Antibody mutations at the surface of a Mesorhizobium DUF982 protein

A lysine at the end of a helix stood out in this site, with two antibody light-chain loops gathered around its side chain. It belonged to the target, a DUF982 domain-containing protein from Mesorhizobium.

Target sequence: MRDEQFDVPVTIESERTGRRLSVTRTVQAASLLVDKWPNEKRGPKYRAALKAMMDAMEQRRAVGTARRAFTAAAKEAHVFVREGRR

Starting antibody Fv: VH: QVQLQQSGAELVRPGTSVKVSCKASGYTFTDYKMQWIKQRPGQGLEWIGVILPEYGYTDYNANFKGKATLTADKSSSIVYMQLSSLTSDDSAVYFCARDSLYVDIPMDYWGQGTTLTVSS VL: DVVMTQTPLSLPVSLGDQASISCSSSQSLLDVFDYNELHWYLQKPGQSPKLLIYKASNRASGVPDRFSGSGSGTYFTLKISRVEAEDLGVYFCSQGEQRPFTFGGGTKLEIK

Here is the predicted structure of the unmutated complex.
Amino acid sequence: MRDEQFDVPVTIESERTGRRLSVTRTVQAASLLVDKWPNEKRGPKYRAALKAMMDAMEQRRAVGTARRAFTAAAKEAHVFVREGRR
Amino acid sequence: QVQLQQSGAELVRPGTSVKVSCKASGYTFTDYKMQWIKQRPGQGLEWIGVILPEYGYTDYNANFKGKATLTADKSSSIVYMQLSSLTSDDSAVYFCARDSLYVDIPMDYWGQGTTLTVSS
Amino acid sequence: DVVMTQTPLSLPVSLGDQASISCSSSQSLLDVFDYNELHWYLQKPGQSPKLLIYKASNRASGVPDRFSGSGSGTYFTLKISRVEAEDLGVYFCSQGEQRPFTFGGGTKLEIK
């Protein structure tokens, strides 16, 4: 398993308190998906992001593809802010 | 009906290795991650690491890197923890605990524990 | 690592008393999804831990309503409104916000 930097950062923000997090690496994204993603937000995009991130850390998928899958999961969860510019 | 059945107590010598098993039943094995927790007598709990059997993903507490190795056999629904280069500090009770990938209730079922005694 | 500090270490009570156990963390446990990643477990003698409260305030299945959790950020409390004999044992808090996941040192609830 290998930690890789994303091609661009993905900024997410909590719905209620407005806390922001810049997600920049595959291991960071994986730990969010594995440890904290709430069950009511674990839809099809979440499942695709989890698989894509695991595949990327095993070097079976491009990091940019996994980052875009993570972005889709963040949009599904209503926590997406932006990609890029940090 | 969820059960995590761990292998029995081990009495081993320093410098050897041991492999503890945790057999899961009563749920979809690959929908869950498995955590491993160490408890020394009269002391608190220490997180060893996690395995996601579906993906073979593992992560470890830095204190257990090189000490513990987690593996899974999806066909039998068993998670294994190998402990290497055993010392008396490894004498403890070891627990497996499941944790859902899809229902966010942490460590809702624990195995019965495996007592490891490392004696010189 | 996030340090979890539990107080008291020992809590002698009479049956029927209210009990209160505190847990503090060296860093905020509030995650990006607005959940406090703070959990409570009870370990009875000779048994494995059992989940009581997850995400600060949610009772696990089968846990009586005399158990309640509260708090946010870095300070959390577990309360037992009327202690029963089955409640005796060691209580642990844990944090799931940051790896490595860490536990408080435990609070032994025992009869005076």
């Amino acid at each position: 398993m290998r930690d890789e930097q994303f091609d661009v950062p993905v900024t997410i923000e909590s719905e209620r308190t407005g806390r922001r997090l810049s997600v920049t690496r595959t291991v960071q994204a994986a730990s969010l998906l594995v440890d904290k993603w709430p069950n009511e937000k674990r839809g099809p995009k979440y499942r695709a992001a989890l698989k894509a991130m695991m595949d990327a850390m095993e070097q079976r998928r491009a990091v940019g593809t996994a980052r875009r899958a993570f972005t889709a999961a963040a949009k599904e969860a209503h926590v997406f802010v932006r990609e890029g510019r940090r | 009906q969820v059960q995590l059945q761990q292998s029995g107590a081990e009495l081993v010598r320093p410098g050897t290795s041991v492999k503890v098993s945790c057999k899961a039943s009563g749920y979809t094995f690959t929908d869950y991650k498995m955590q491993w927790i160490k408890q020394r007598p009269g002391q608190g709990l220490e997180w060893i690491g996690v395995i996601l059997p579906e993906y073979g993903y593992t992560d470890y507490n830095a204190n257990f890197k090189g000490k513990a190795t987690l593996t899974a056999d999806k066909s039998s629904s068993i998670v294994y923890m190998q402990l290497s280069s055993l010392t008396s500090d490894d004498s403890a009770v070891y627990f497996c605990a499941r944790d859902s990938l899809y229902v966010d209730i942490p460590m809702d079922y624990w195995g019965q524990g495996t007592t490891l005694t490392v004696s010189s | 690592d996030v340090v979890m500090t539990q107080t008291p270490l020992s809590l002698p009570v009479s049956l029927g008393d209210q009990a209160s156990i505190s847990c503090s963390s060296s860093q905020s446990l509030l995650d990006v999804f607005d959940y406090n990643e703070l959990h409570w477990y009870l370990q009875k003698p000779g048994q494995s831990p059992k989940l009581l409260i997850y995400k600060a305030s949610n009772r696990a299945s089968g846990v009586p309503d005399r158990f309640s959790g509260s708090g946010s950020g870095t300070y959390f409390t577990l309360k037992i409104s009327r202690v029963e004999a089955e409640d005796l044992g060691v209580y642990f808090c844990s944090q799931g916000e940051q790896r490595p996941f860490t536990f408080g040192g435990g609070t032994k609830l025992e009869i005076k």

All structures and binding effects here were computed, and none was tested by experiment. H: and L: mark the antibody's heavy and light chains, each numbered sequentially, and target residues have no prefix.

That lysine, K36, touched L:D31 and L:F33 and formed a salt bridge with L:E97. Its neighbor D35 paired with H:K33 and L:R99. CDR-L1 also reached the stretch from I12 to R19, CDR-H2 laid its tyrosines around M54, and CDR-H3 ran past N39, R42 and Y46. Each variant was compared with the template, the best design up to that point.

The first variant combined L to Y at position H:101, L to F at L:30 and F to W at L:101, and predicted binding was weaker. H:Y101 reached L50 but gave up a backbone hydrogen bond to Y46. L:F30 no longer lay against R19, while L:W101 still met D35. Either loss could have contributed.

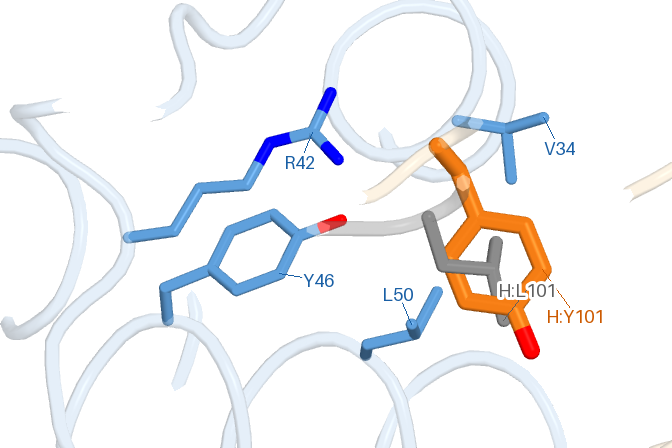
L to Y at H:101 near V34, R42, Y46 and L50, with the old side chain gray, the new one orange and target residues blue. The close-ups each come from a single predicted structure, whose polar contacts are dashed; the text counts only contacts that most of the models share.

Y to F at position H:102 was predicted to be neutral and was not kept. The ring still rested on Y46 and R47, suggesting that the hydroxyl added little.

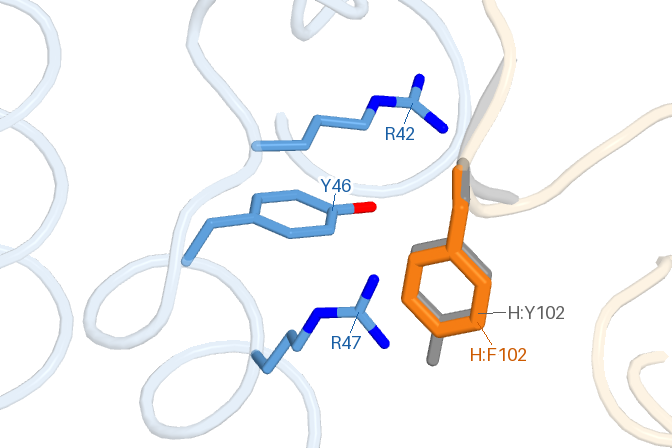
Y to F at H:102 beside target R42, Y46 and R47.

With L to W at position L:30, the design ranked lower. The backbone hydrogen bond to R19 survived, but the packing against it disappeared, and L:D34 lost its hydrogen bonds to T17. Phenylalanine had shed the same packing, so leucine probably fitted here better than an aromatic ring.

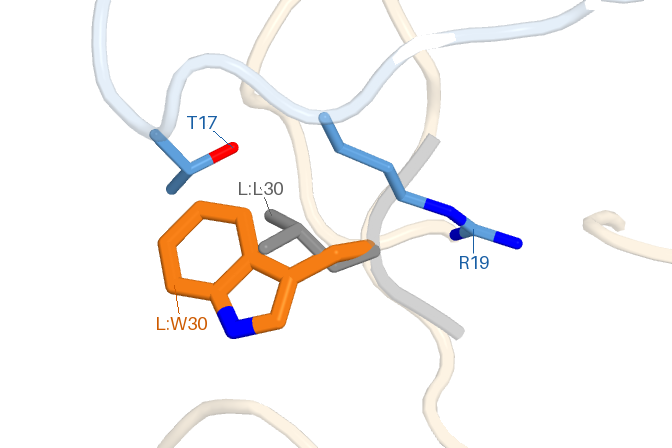
L to W at L:30 with target T17 and R19.

A variant with Y to W at position H:55, Y to R at H:57 and Y to Q at H:102 was expected to be a much weaker binder. H:W55 kept L50 and M54 but lost K51. H:R57 put a charge among M1, M54 and M57, and H:Q102 left Y46 and only grazed R47. With all three tyrosines replaced together, their contributions could not be separated.

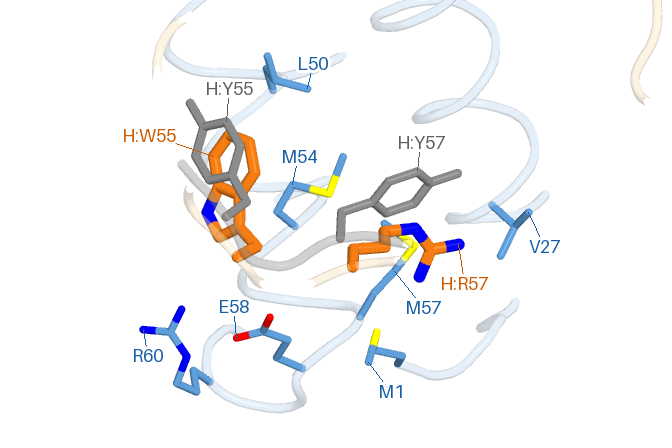
Y to R at H:57 and Y to W at H:55 near target M1, L50, M54 and M57.

Together, S to W at position H:100 and K to T at L:55 were predicted to be deleterious. Tryptophan, like serine, only brushed R42, and threonine lost a faint contact with K36. Elsewhere H:Y57 left M57 and L:D34 rearranged its polar contacts, so the cost may have been indirect.

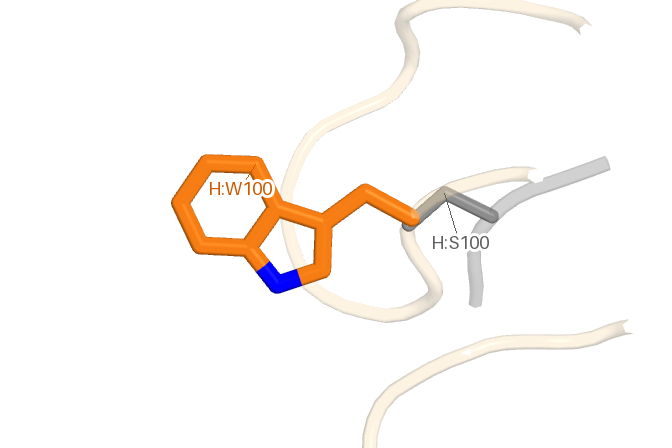
S to W at H:100, with no target residue near enough to draw.

I to E at position H:105 ranked higher and became the template. Neither side chain made a lasting contact with the target. The adjacent H:D104 gained a hydrogen bond to the N39 backbone, although it also approached the like charge of E40. A shift in CDR-H3 may have been responsible.

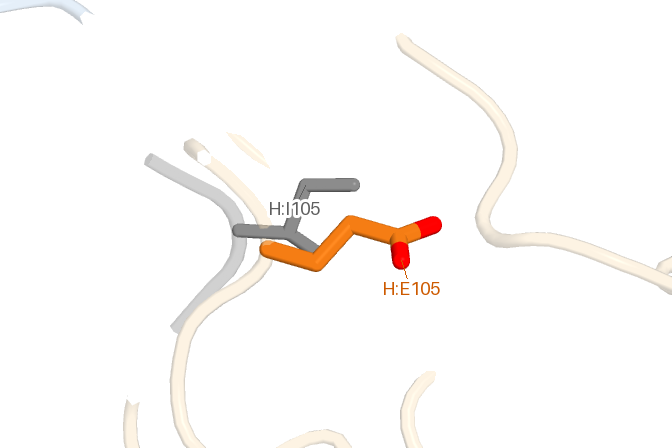
I to E at H:105, with no target residue within drawing range.

Next came M to V at position H:107 with E to Q at L:37. Predicted binding was stronger, and both were carried forward. H:107 stayed clear of the target, glutamine lay against K36 as glutamate had, and H:D104 lost its new bond to N39. These contacts did not explain the gain.

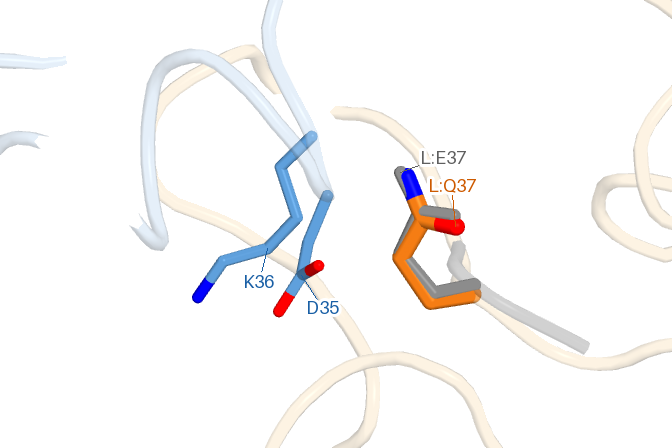
E to Q at L:37 beside target D35 and K36.

The combination of Y to R at position H:55, F to L at L:33 and R to H at L:99 ranked far lower. No reliable pose emerged, so its contacts could not be read. In the template, H:Y55 had covered L50, K51 and M54, L:F33 had nestled among K36, W37, P38 and V79, and L:R99 had paired with D35. Several parts of the interface were thus altered at once.

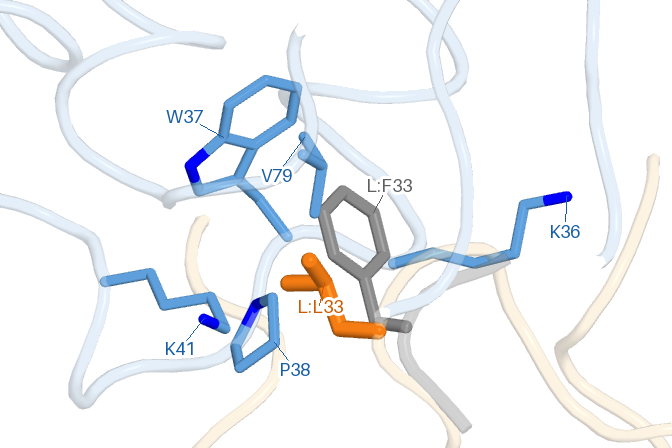
F to L at L:33 near target K36, W37, P38 and V79, with the variant laid onto the template's pose.

A variant carrying S to Q at position H:100, D to S at H:104 and R to E at L:99 was predicted to bind far more weakly. H:Q100 lost a glancing contact with R42, while H:S104 removed the negative charge near E40 and made a backbone hydrogen bond to N39. The likeliest cause was L:E99, which replaced the salt bridge to D35 with one acid facing another.

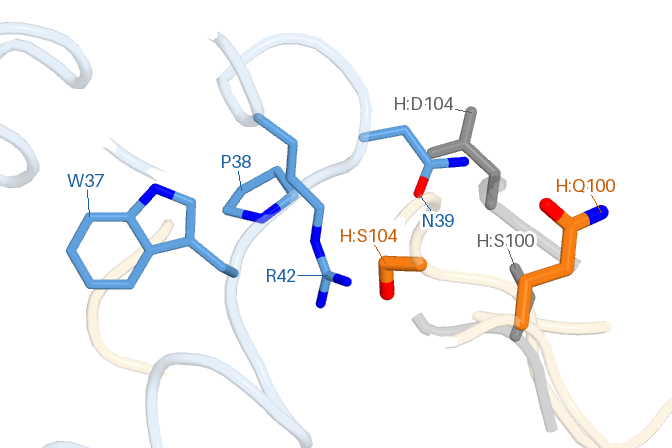
D to S at H:104 and S to Q at H:100 near target P38, N39 and R42, with the old binder laid onto the new pose.

Y to F at position H:102, tried on the updated template, was again predicted to be neutral. Either ring leaned on R47, and the tyrosine stayed.

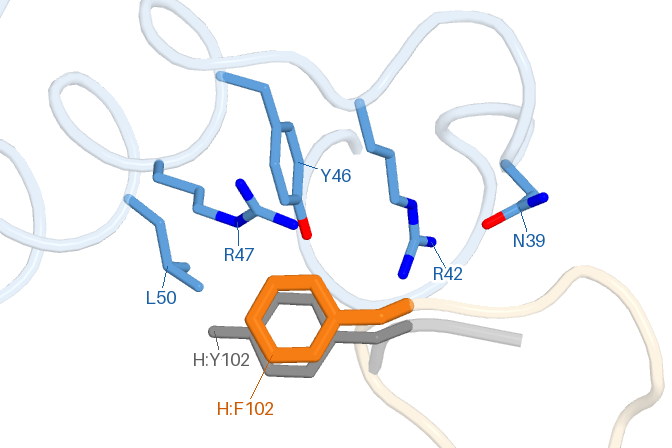
Y to F at H:102 among target N39, R42, Y46, R47 and L50.

V to G at position H:103, D to K at H:104 and Y to D at L:35 left predicted binding about the same and were not adopted. Glycine skimmed N39 as valine had. H:K104 rested on N39 and removed the repulsion with E40, but L:D35 lost the hydrogen bond to E40 and most of the contact with P38. Gains and losses may have canceled.

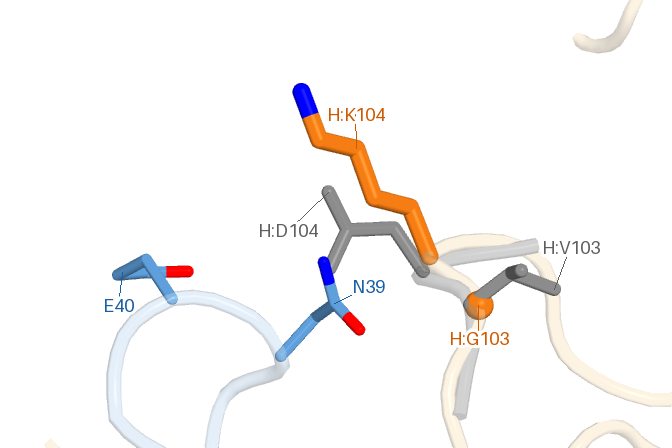
D to K at H:104 and V to G at H:103 beside target N39 and E40.

On its own, R to F at position L:99 was predicted to be strongly deleterious. The ring touched D35 but could not form arginine's salt bridge. L:F101 also came away from D35, and L:D34 lost bonds to the E15 and T17 backbones. Taken with the histidine and glutamate variants, this pointed to a need for positive charge here.

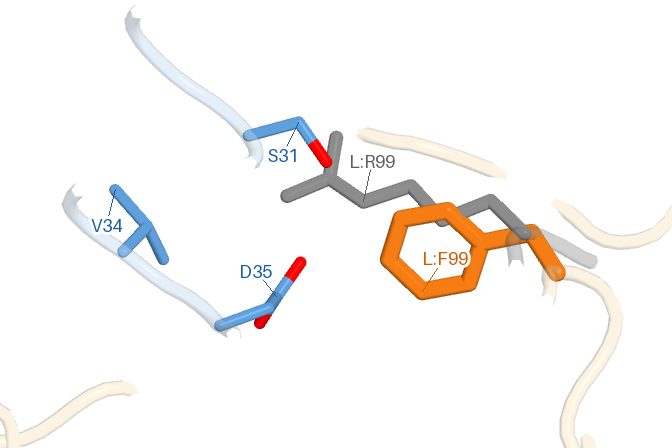
R to F at L:99 with target S31, V34 and D35.

The single mutation Y to R at position H:57 made predicted binding much weaker. Arginine still reached M1, M54 and M57, so no lost partner accounted for the drop. Methionines pack well against aromatic faces, and this patch probably offered little compensation for stripping water from a charged group.

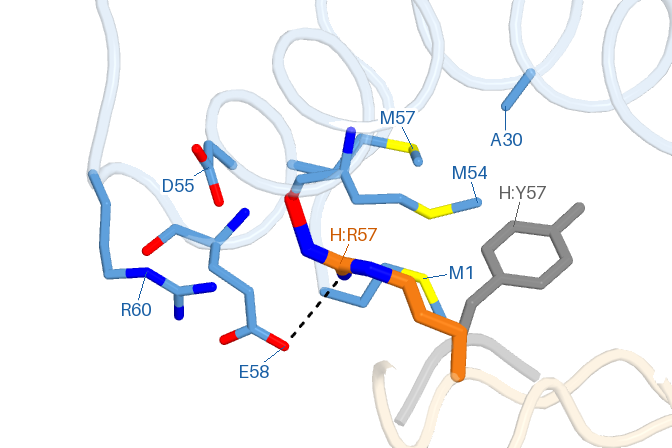
Y to R at H:57 near target M1, M54, M57 and R60.

Y to H at position H:57, paired with D to E at L:34, ranked far lower. The smaller, more polar histidine lost M57. L:E34 gained a salt bridge to R16 and still bonded to T17, but lost aspartate's hydrogen bonds to S14 and the backbone from E15 to T17. The longer acid seemed a poorer fit for that loop, though either mutation could have caused the drop.

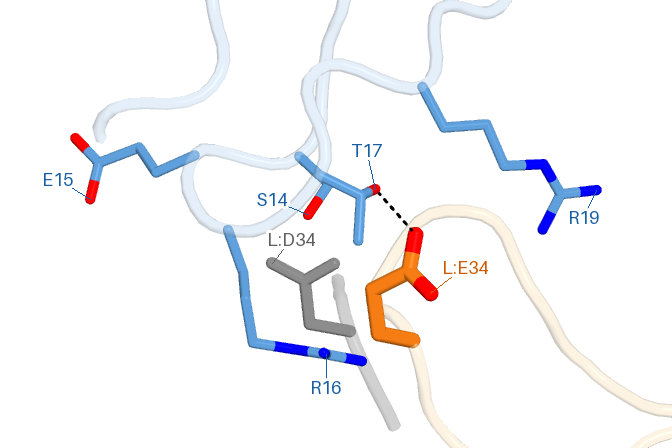
D to E at L:34 beside target S14, E15, R16 and T17.

The variant with G to W at position L:96 was expected to be a weaker binder. Glycine had just reached K36, whereas tryptophan found no stable partner. L:D31 parted from K36 and L:F101 from D35, suggesting that the added bulk displaced its neighbors.

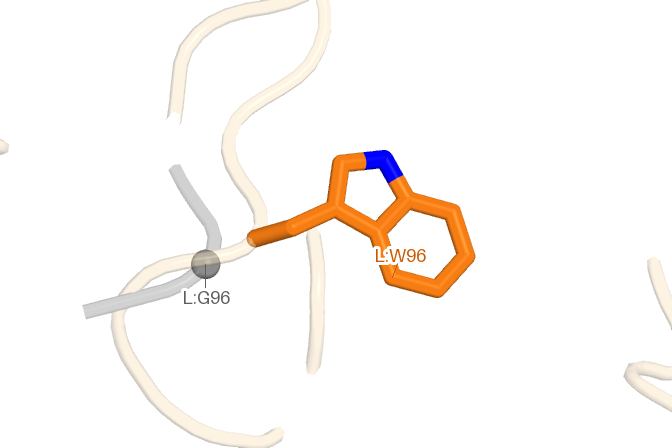
G to W at L:96, with no target residue close enough to show.

With M to S at position H:34, V to S at H:103 and D to E at H:108, the design was predicted to bind more tightly and became the template. H:S103 made a backbone hydrogen bond to N39, which valine had only grazed, while H:K33 lost its packing on V34. H:34 and H:108 had no persistent target contact before or after. The new bond may have helped, but its effect was not isolated.

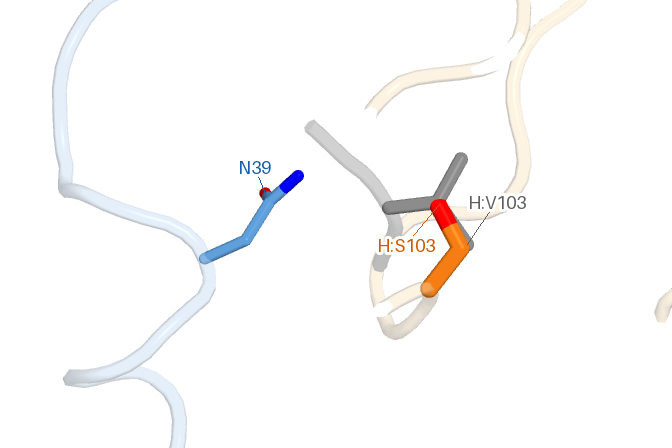
V to S at H:103 next to target N39.

L to A at position L:30, F to Y at L:33 and F to L at L:101 together made predicted binding far weaker. The complex could not be modeled with confidence. The original side chains had met R19, the patch around W37, and D35, respectively. Shrinking two and adding a hydroxyl to the other might have spoiled that fit.

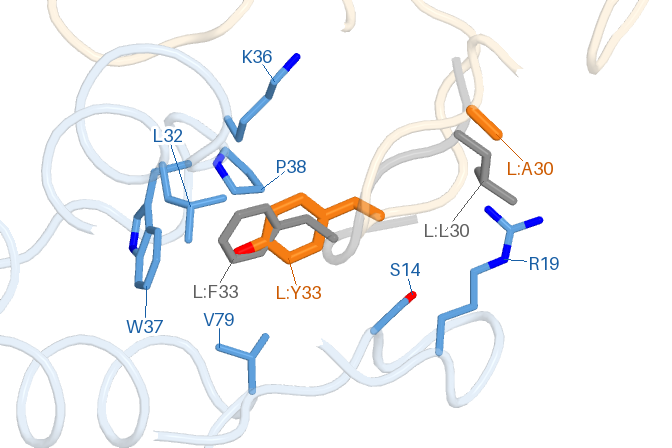
F to Y at L:33 and L to A at L:30 with target R19, K36, W37, P38 and V79.

A variant with S to T at position H:103, F to N at L:33 and D to R at L:34 ranked far lower. It gave no trustworthy pose, leaving the fate of the H:103 bond to N39 unknown. Asparagine removed the ring that had met W37 and P38, and arginine presumably could not replace aspartate as an acceptor for the loop's backbone amides.

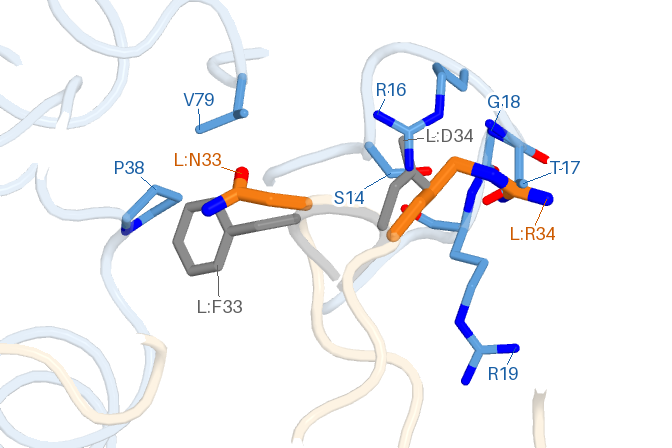
F to N at L:33 and D to R at L:34 near target S14, R16, T17, P38 and V79, with the variant laid onto the template's pose.

The best design carried M to S at position H:34, V to S at H:103, I to E at H:105, M to V at H:107, D to E at H:108 and E to Q at L:37. It ranked far higher than the start, and its interface was confidently modeled.

Final design: VH: QVQLQQSGAELVRPGTSVKVSCKASGYTFTDYKSQWIKQRPGQGLEWIGVILPEYGYTDYNANFKGKATLTADKSSSIVYMQLSSLTSDDSAVYFCARDSLYSDEPVEYWGQGTTLTVSS VL: DVVMTQTPLSLPVSLGDQASISCSSSQSLLDVFDYNQLHWYLQKPGQSPKLLIYKASNRASGVPDRFSGSGSGTYFTLKISRVEAEDLGVYFCSQGEQRPFTFGGGTKLEIK

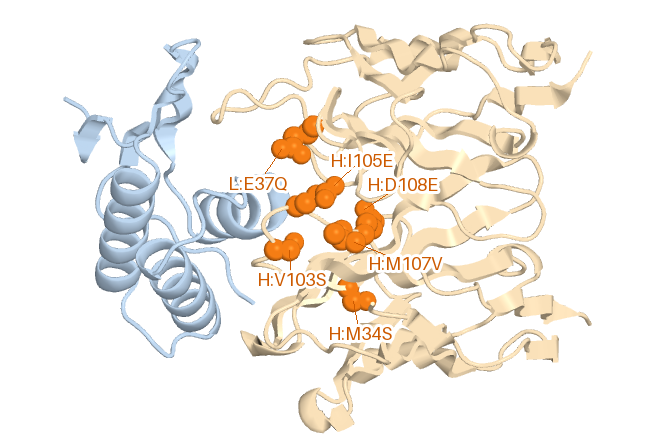
The final complex, with the target pale blue, the binder pale orange and the side chains that differ from the start as orange spheres.

The predictions most clearly favored arginine at L:99 opposite D35 and tyrosine at H:57 on the methionine patch. They also preferred leucine at L:30 against R19 and glycine at L:96, near where L:D31, L:Q37 and L:E97 surrounded K36. Combined mutations gave less direct support for phenylalanine at L:33 by W37 and P38, a short acid at L:34 for S14 to T17, and tyrosine at H:55 over L50 and M54. Either tyrosine or phenylalanine served at H:102. The changes to avoid were loss of the positive charge facing D35, a charge among the methionines, and tryptophan at L:30 or L:96. The predicted gains left those anchors in place, and each included a CDR-H3 mutation at a position that had made little or no contact with the target.